Designing a minibinder against a Peptococcus P-II protein

The starting design is a 68-residue minibinder with no confidently predicted position on its target, a nitrogen regulatory protein of the P-II family from Peptococcus. All structures and outcomes here are computed predictions, and none has been confirmed by experiment.

Target sequence: MACQFNLNVVFLDPKDDKRALLAAAEVGISGATVLYGLGTNASKLLNMLGIDQLRKEIMLLVAHESLSEPFHKELHKALELNKHGHGLAITMPLVRVLGLNELTGECWKGAGSMEHELITIIVDNGRADDIIAAARKGGARGATTLHGHGTASDKAAKFFNLEIEPEKEVILIVAAADEAEKIISAVRAVHEFEGPNSGVLFSVDVSKVTGLFKPT

Starting design: EKIKVKNGNVEVEVEILGDDDDDLDDEDEEFLKIFGKLIAEAIKNNFPDTKEKIRIRLTIIIPSDDDD

The predicted pose of the binder on its target:
């Protein structure tokens, strides 16, 4: 199956989380993962890199590529992104996705001329150690772990006023393109992506990452 | 037009392309720098044994028909 999905990355004021999620819901994006440097389970790495000094958070949304432009328009409307200092959004094409509710199975664009890919794995808190160990058996030499929480834009979840935002671990692995399949196969041997809310794995081509910038 | 982020042997260059890259304010540039640092840290963690410099380019395109 051809991969027609994007990663949308939004840098925003934490007070705007609900507005951004409503914008996502309006265009059909089902959920997001929020990373930030403040709070009980904040990502210490992001704080070392300076995100807490900006008092912002990072929202990650994987969605079909056709939804990115409507999402940017809805964000612009909801968050007034054309005003100085209130945030920005970037959209990047994905070369691989599995575990997404909107996708049966997986999609992959093939290696092509890709030299390296950044593999991102988003799972429930507590799963990262097993996944990293499996990835190392598959050939990964290391991993970077961030903390966040998942949020649902699903209208049914919002109707029932579900306040539980499950804590997530976000695992970043950079691999040579010819080693990525072994790493991913090893991860799939210890973690099932085939159920609802089981997690998601996606990747970008690190050699040719091109983002669409939407200025504030 | 270019923001360079170095972490040991890893360099991530955020290249901004388009007709008017002066639209980025200081806060926007800090966001892009943090993004580049995250990518650089991930690369460093996955290639700890290499002594050669690793250079990755992240290209950000400012659309020519974007509203001012």

Each variant is made from, and compared with, the best design so far. Edited residues always belong to the binder.

The first variant changes helix residue Asn46, which has no reliable contacts, to Ser. It outperforms the start in silico by a wide margin and becomes the best design so far. The binder now has a defined position, with Ser46 lying against target Val174 and hydrogen bonding to its backbone. A short polar side chain probably lets the helix approach this target strand closely.

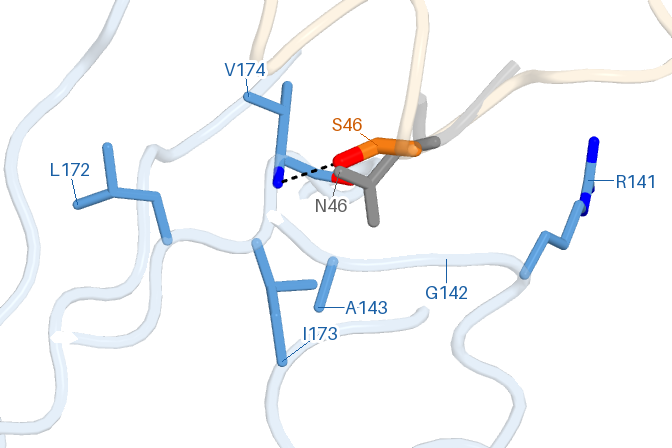
Asn46 to Ser near target Leu172, Ile173 and Val174, with the old side chain gray, the new one orange and target residues blue. In every panel, a dashed line is a polar contact in that particular model; the description keeps to bonds found in a majority of the models.

Next comes Leu38 to Ala, in the same helix, where the leucine rests against target Leu46, Leu49, Leu146 and Leu172. This underperforms and is dropped. Alanine only grazes target Leu49, so it likely leaves too much of this hydrophobic patch uncovered.

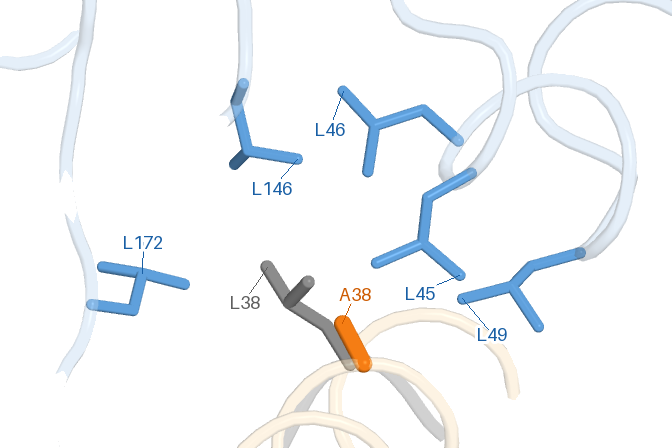
Leu38 to Ala beside target Leu45, Leu46, Leu49, Leu146 and Leu172.

Leu24 to Asp alters a loop residue that touches target Leu212. The variant underperforms, so leucine stays. Aspartate finds no stable partner, binder Asp28 loses its salt bridge to target Lys214, and binder Ile60 leaves target Leu212. The leucine seems to help hold the target's tail in this pose.

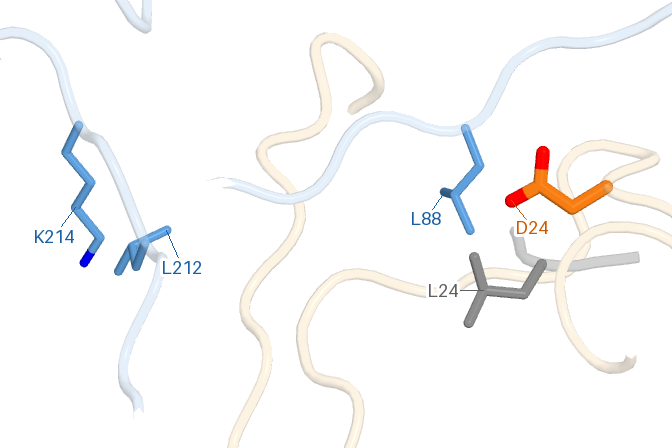
Leu24 to Asp with target Leu88, Leu212 and Lys214.

Another variant combines Glu30 to Gln, Ile34 to Tyr and Ile56 to Val. In the helix, Glu30 touches target Leu54, and Ile34 meets target Leu49, Gly50, Ile51 and Leu54; Ile56, on the third strand, touches target Val206. Together the edits underperform and are discarded. Those contacts all survive, and Tyr34 adds a hydrogen bond to the target's Gly50 backbone. Contacts lost elsewhere, with target Phe213 and Lys214, may matter, but no single edit can be blamed.

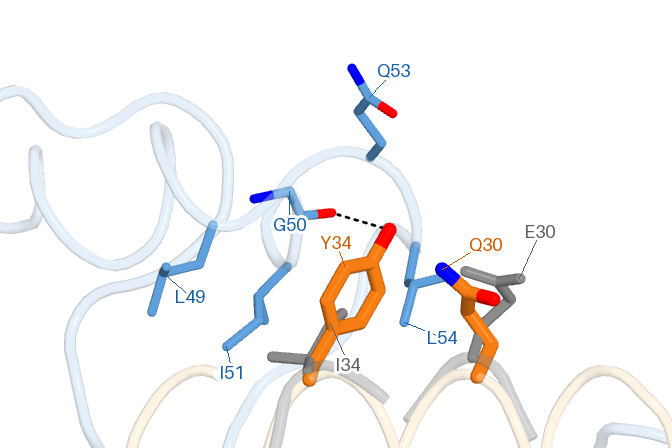
Ile34 to Tyr and Glu30 to Gln near target Leu49, Gly50, Ile51 and Leu54.

Asp23 to Gly, Leu24 to Ala and Arg57 to Lys are tried together. Asp23 grazes target Lys214, Leu24 touches target Leu212, and Arg57 brushes target Val206 and Ser207. The set underperforms and is not kept. Neither new loop residue holds a contact, and Lys57 remains marginal. The same tail contacts vanish as with Asp24, which suggests the missing leucine as a cause without isolating it.

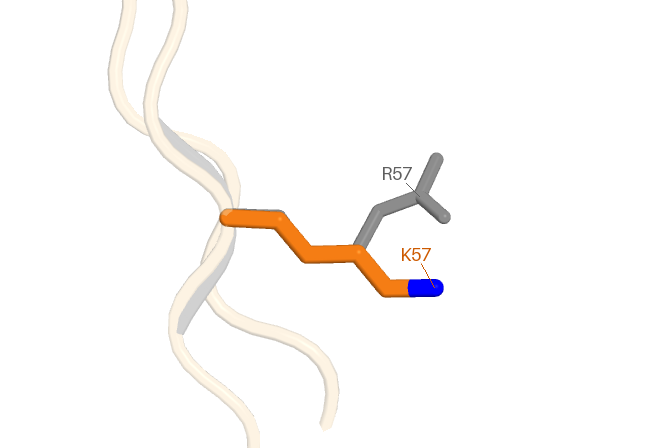
Arg57 to Lys, with no target residue near enough to be drawn.

Phe31 to Tyr adds a hydroxyl to a helix residue lying against target Phe11 and Leu88. It outperforms the best design so far and is carried forward. Tyrosine keeps both partners and also reaches target Leu54, Lys56 and Gly87, plausibly because a ring with a polar tip suits this partly polar site. The pose shifts too. Binder Asp25 hydrogen bonds to target His84, and binder Phe35 and Leu58 meet target Val9 and Met92, respectively. Meanwhile, binder Leu24 and Asp28 release the target's tail, and binder Glu27 loses a salt bridge to target Lys56.

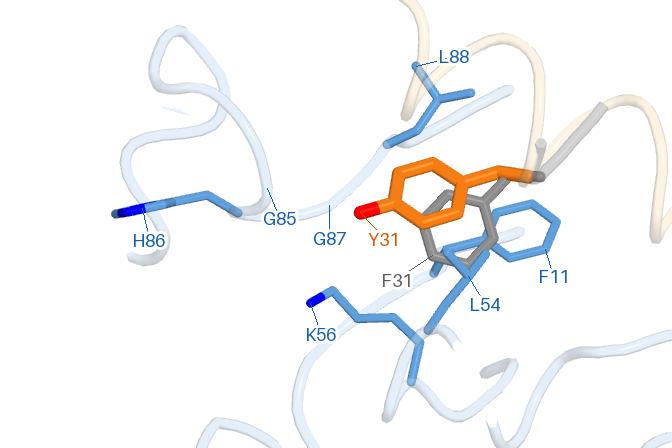
Phe31 to Tyr among target Phe11, Leu54, Lys56, Gly87 and Leu88.

Two loop edits follow, Lys53 to Pro and Pro63 to Tyr. Lys53 skims target Phe213 and Pro215, while Pro63 touches target His72. The pair outperforms in silico, and both are retained. Pro53 settles against target Phe213. Tyr63 spreads across Ser68, Glu69 and His72 of a target helix, and its backbone hydrogen bonds to target His72 and His76. Binder Arg55 also gains target Leu212, and binder Asp65 bonds to target Asn82. The ring's wider coverage is a likely contributor, though either edit could be responsible.

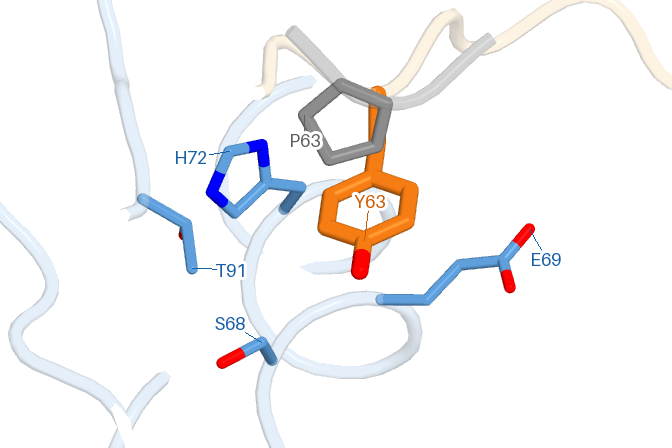
Pro63 to Tyr beside target Ser68, Glu69 and His72.

The next variant pairs Glu27 to Gln with Tyr63 to Asn. Glu27 touches target Leu54 and Gly85, and Tyr63 lies along the target helix. It underperforms and is set aside. Gln27 keeps only target Gly85, and Asn63 has no lasting contact. This fits a useful role for the ring at 63, although the two edits cannot be separated.

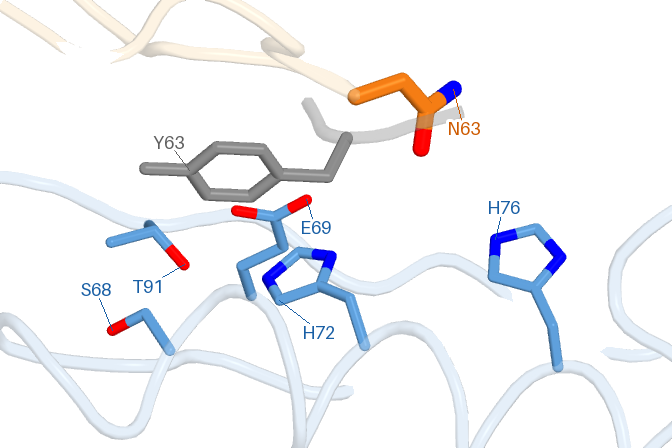
Tyr63 to Asn near target Ser68, Glu69, His72 and His76.

Tyr31 to Phe, Leu38 to Gln and Ala42 to Trp all alter the helix. Tyr31 sits by target Phe11 and Leu88, Leu38 covers the leucine patch, and Ala42 touches target Leu172. This variant underperforms severely and is dropped. No reliable pose remains. Phe31 has supported a pose before, so the likelier causes are polar glutamine among leucines, bulky tryptophan in an alanine's space, or both.

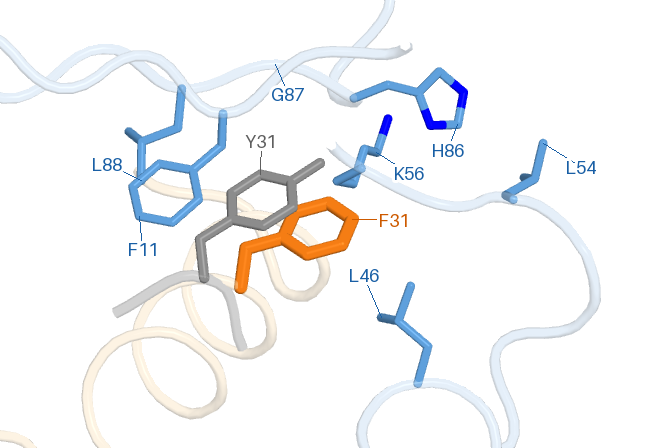
Tyr31 to Phe with target Phe11, Leu54, Lys56 and Leu88.

Arg55 to Val changes a third-strand residue that pairs backbone to backbone with target Val209 and touches target Val209, Leu212 and Phe213. The result is level with the best design so far, which stands. Valine loses target Leu212 and Phe213 but keeps the pairing, suggesting that the backbone matters more here than the long side chain.

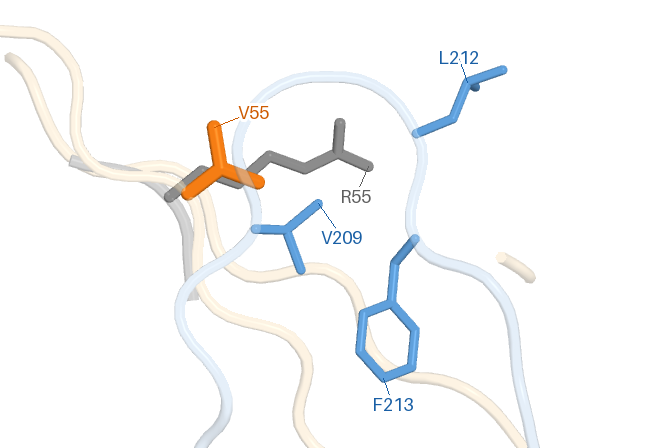
Arg55 to Val beside target Val209, Leu212 and Phe213.

Asp28 to Glu, Glu41 to Leu and Ser64 to Lys come next. Asp28 touches target Leu88, Glu41 touches target Leu45, and Ser64 grazes target Lys73 and His76. Performance is essentially unchanged, and none is adopted. Glu28 and Leu41 keep the same partners, while Lys64 makes no consistent contact. Leu41 may simply compete for space, since binder Leu38 loses target Leu45.

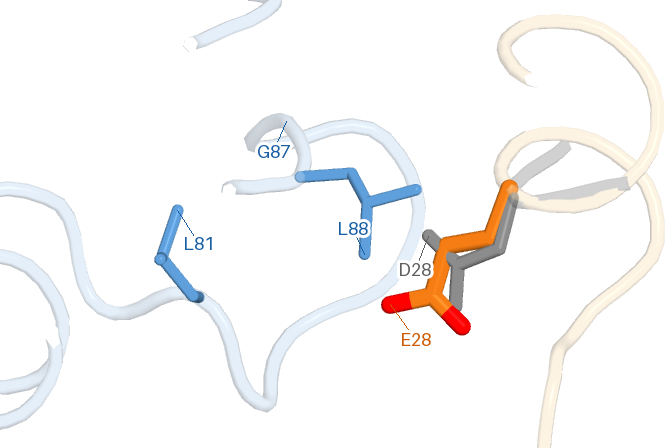
Asp28 to Glu near target Leu81, Gly87 and Leu88.

Glu27 to Asp shortens the acid that touches target Leu54 and Gly85. It performs about equally, and glutamate is kept. Aspartate hydrogen bonds to target His84 and the Gly85 backbone but gives up target Leu54, apparently an even trade.

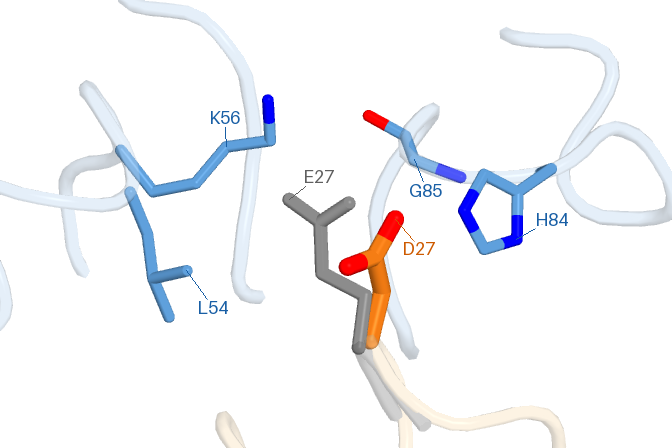
Glu27 to Asp with target Leu54, Lys56, His84 and Gly85.

Asp28 to Glu and Arg55 to Val are then combined, at the contacts with target Leu88 and Val209, respectively. The variant ties with the best design so far and is not retained. Glu28 still meets target Leu88, and Val55 extends its backbone pairing to target Thr210, with no evident benefit.

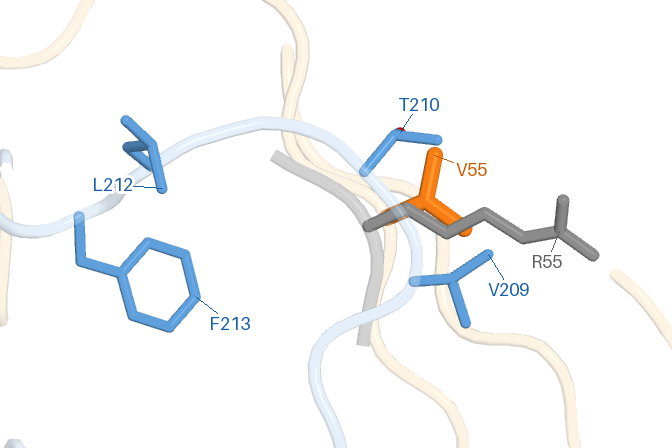
Arg55 to Val alongside target Val209, Thr210, Leu212 and Phe213.

Arg55 to Val is also tried with Ile62 to Val, on the same strand. Arg55 pairs with target Val209, and Ile62 rests on target Ile90. The outcome is comparable, so neither edit goes forward. Val55 preserves the pairing, while Val62 only skims target His72, Ala89 and Ile90. Close packing at 62 appears dispensable.

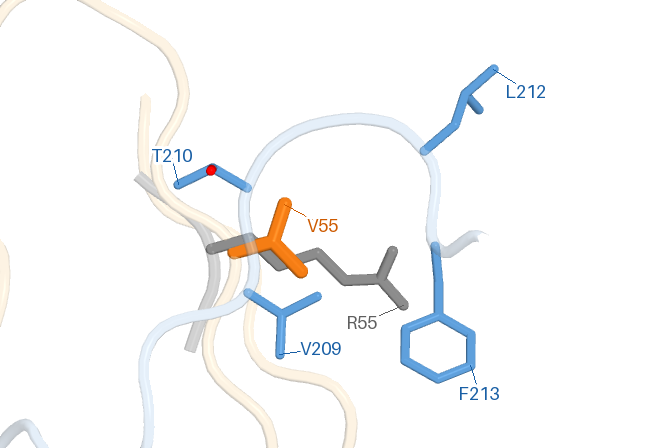
Arg55 to Val near target Val209, Thr210, Leu212 and Phe213.

Ile56 to Ala, Ile60 to Val and Ile61 to Thr all shrink third-strand side chains. Ile56 touches target Val206 and Lys208, and Ile60 touches target Ile90 and Met92. Ile61 meets target Thr91 and Pro93 and pairs with the Thr91 backbone. The trio outperforms in silico and is carried forward. Ala56 makes only glancing contacts, Val60 keeps both partners, and Thr61 retains just the backbone pairing. Binder Phe35 also loses target Val9 and Phe11. These contacts do not explain the gain, and no one edit can be credited.

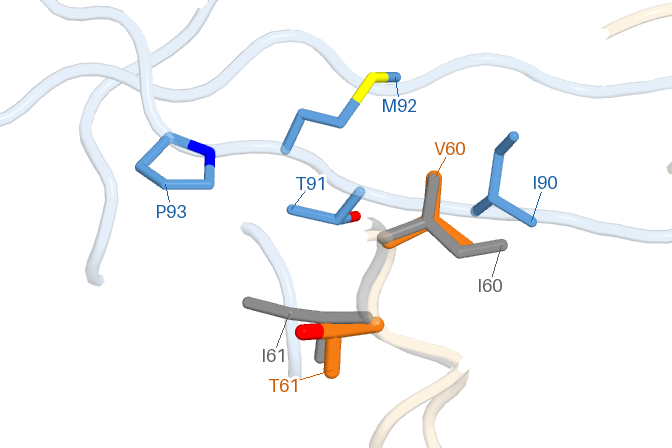
Ile61 to Thr and Ile60 to Val beside target Ile90, Thr91, Met92 and Pro93.

Leu38 to Ile reshapes the residue covering target Leu45, Leu46, Leu49, Leu146 and Leu172. It matches the best design so far, and leucine stays. Isoleucine reaches only target Leu46 and Leu49, and binder Ile34 loses target Leu49 and Gly50. Given the alanine result, hydrophobic bulk seems to count for more than exact shape.

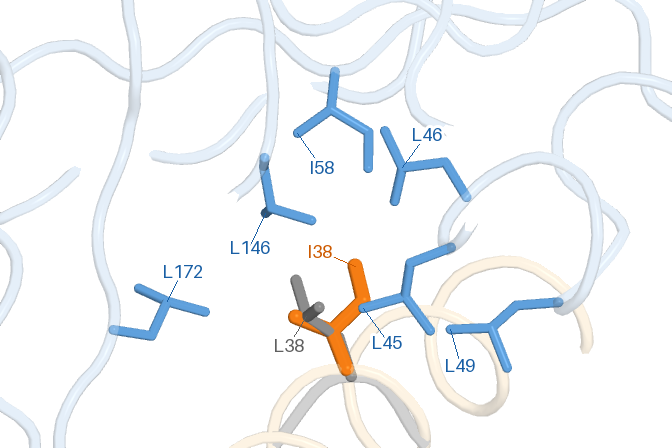
Leu38 to Ile among target Leu45, Leu46, Leu49, Leu146 and Leu172.

The best design overall carries Tyr31, Ser46, Pro53, Ala56, Val60, Thr61 and Tyr63. It far outperforms the start in silico and has a confidently predicted interface.

Final design: EKIKVKNGNVEVEVEILGDDDDDLDDEDEEYLKIFGKLIAEAIKNSFPDTKEPIRARLTVTIYSDDDD

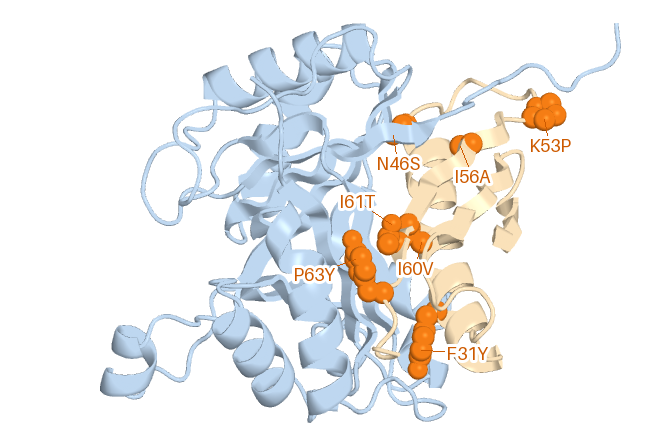
The final complex, with the target pale blue, the binder pale orange and side chains that differ from the start as orange spheres.

The predictions favor a binder that lays a helix across the target's hydrophobic surface. On that helix, they favor serine at 46 to reach the target's Val174 backbone, tyrosine at 31 by target Phe11, Lys56 and Leu88, and leucine or isoleucine at 38 against target Leu46 and Leu49. Beside it, the binder's third strand pairs with the target backbone at Thr91, Ser207 and Thr210. Smaller side chains at binder 56, 60 and 61 are favored as a group, as is Tyr63 against target His72 together with Pro53. Binder positions 27, 28, 55 and 62 tolerate some substitution. The predictions argue against Asn46, Ala38, and the combinations of Gln27 with Asn63 and of Phe31 with Gln38 and Trp42. Extra hydrogen bonds alone do not reliably improve the predicted binding.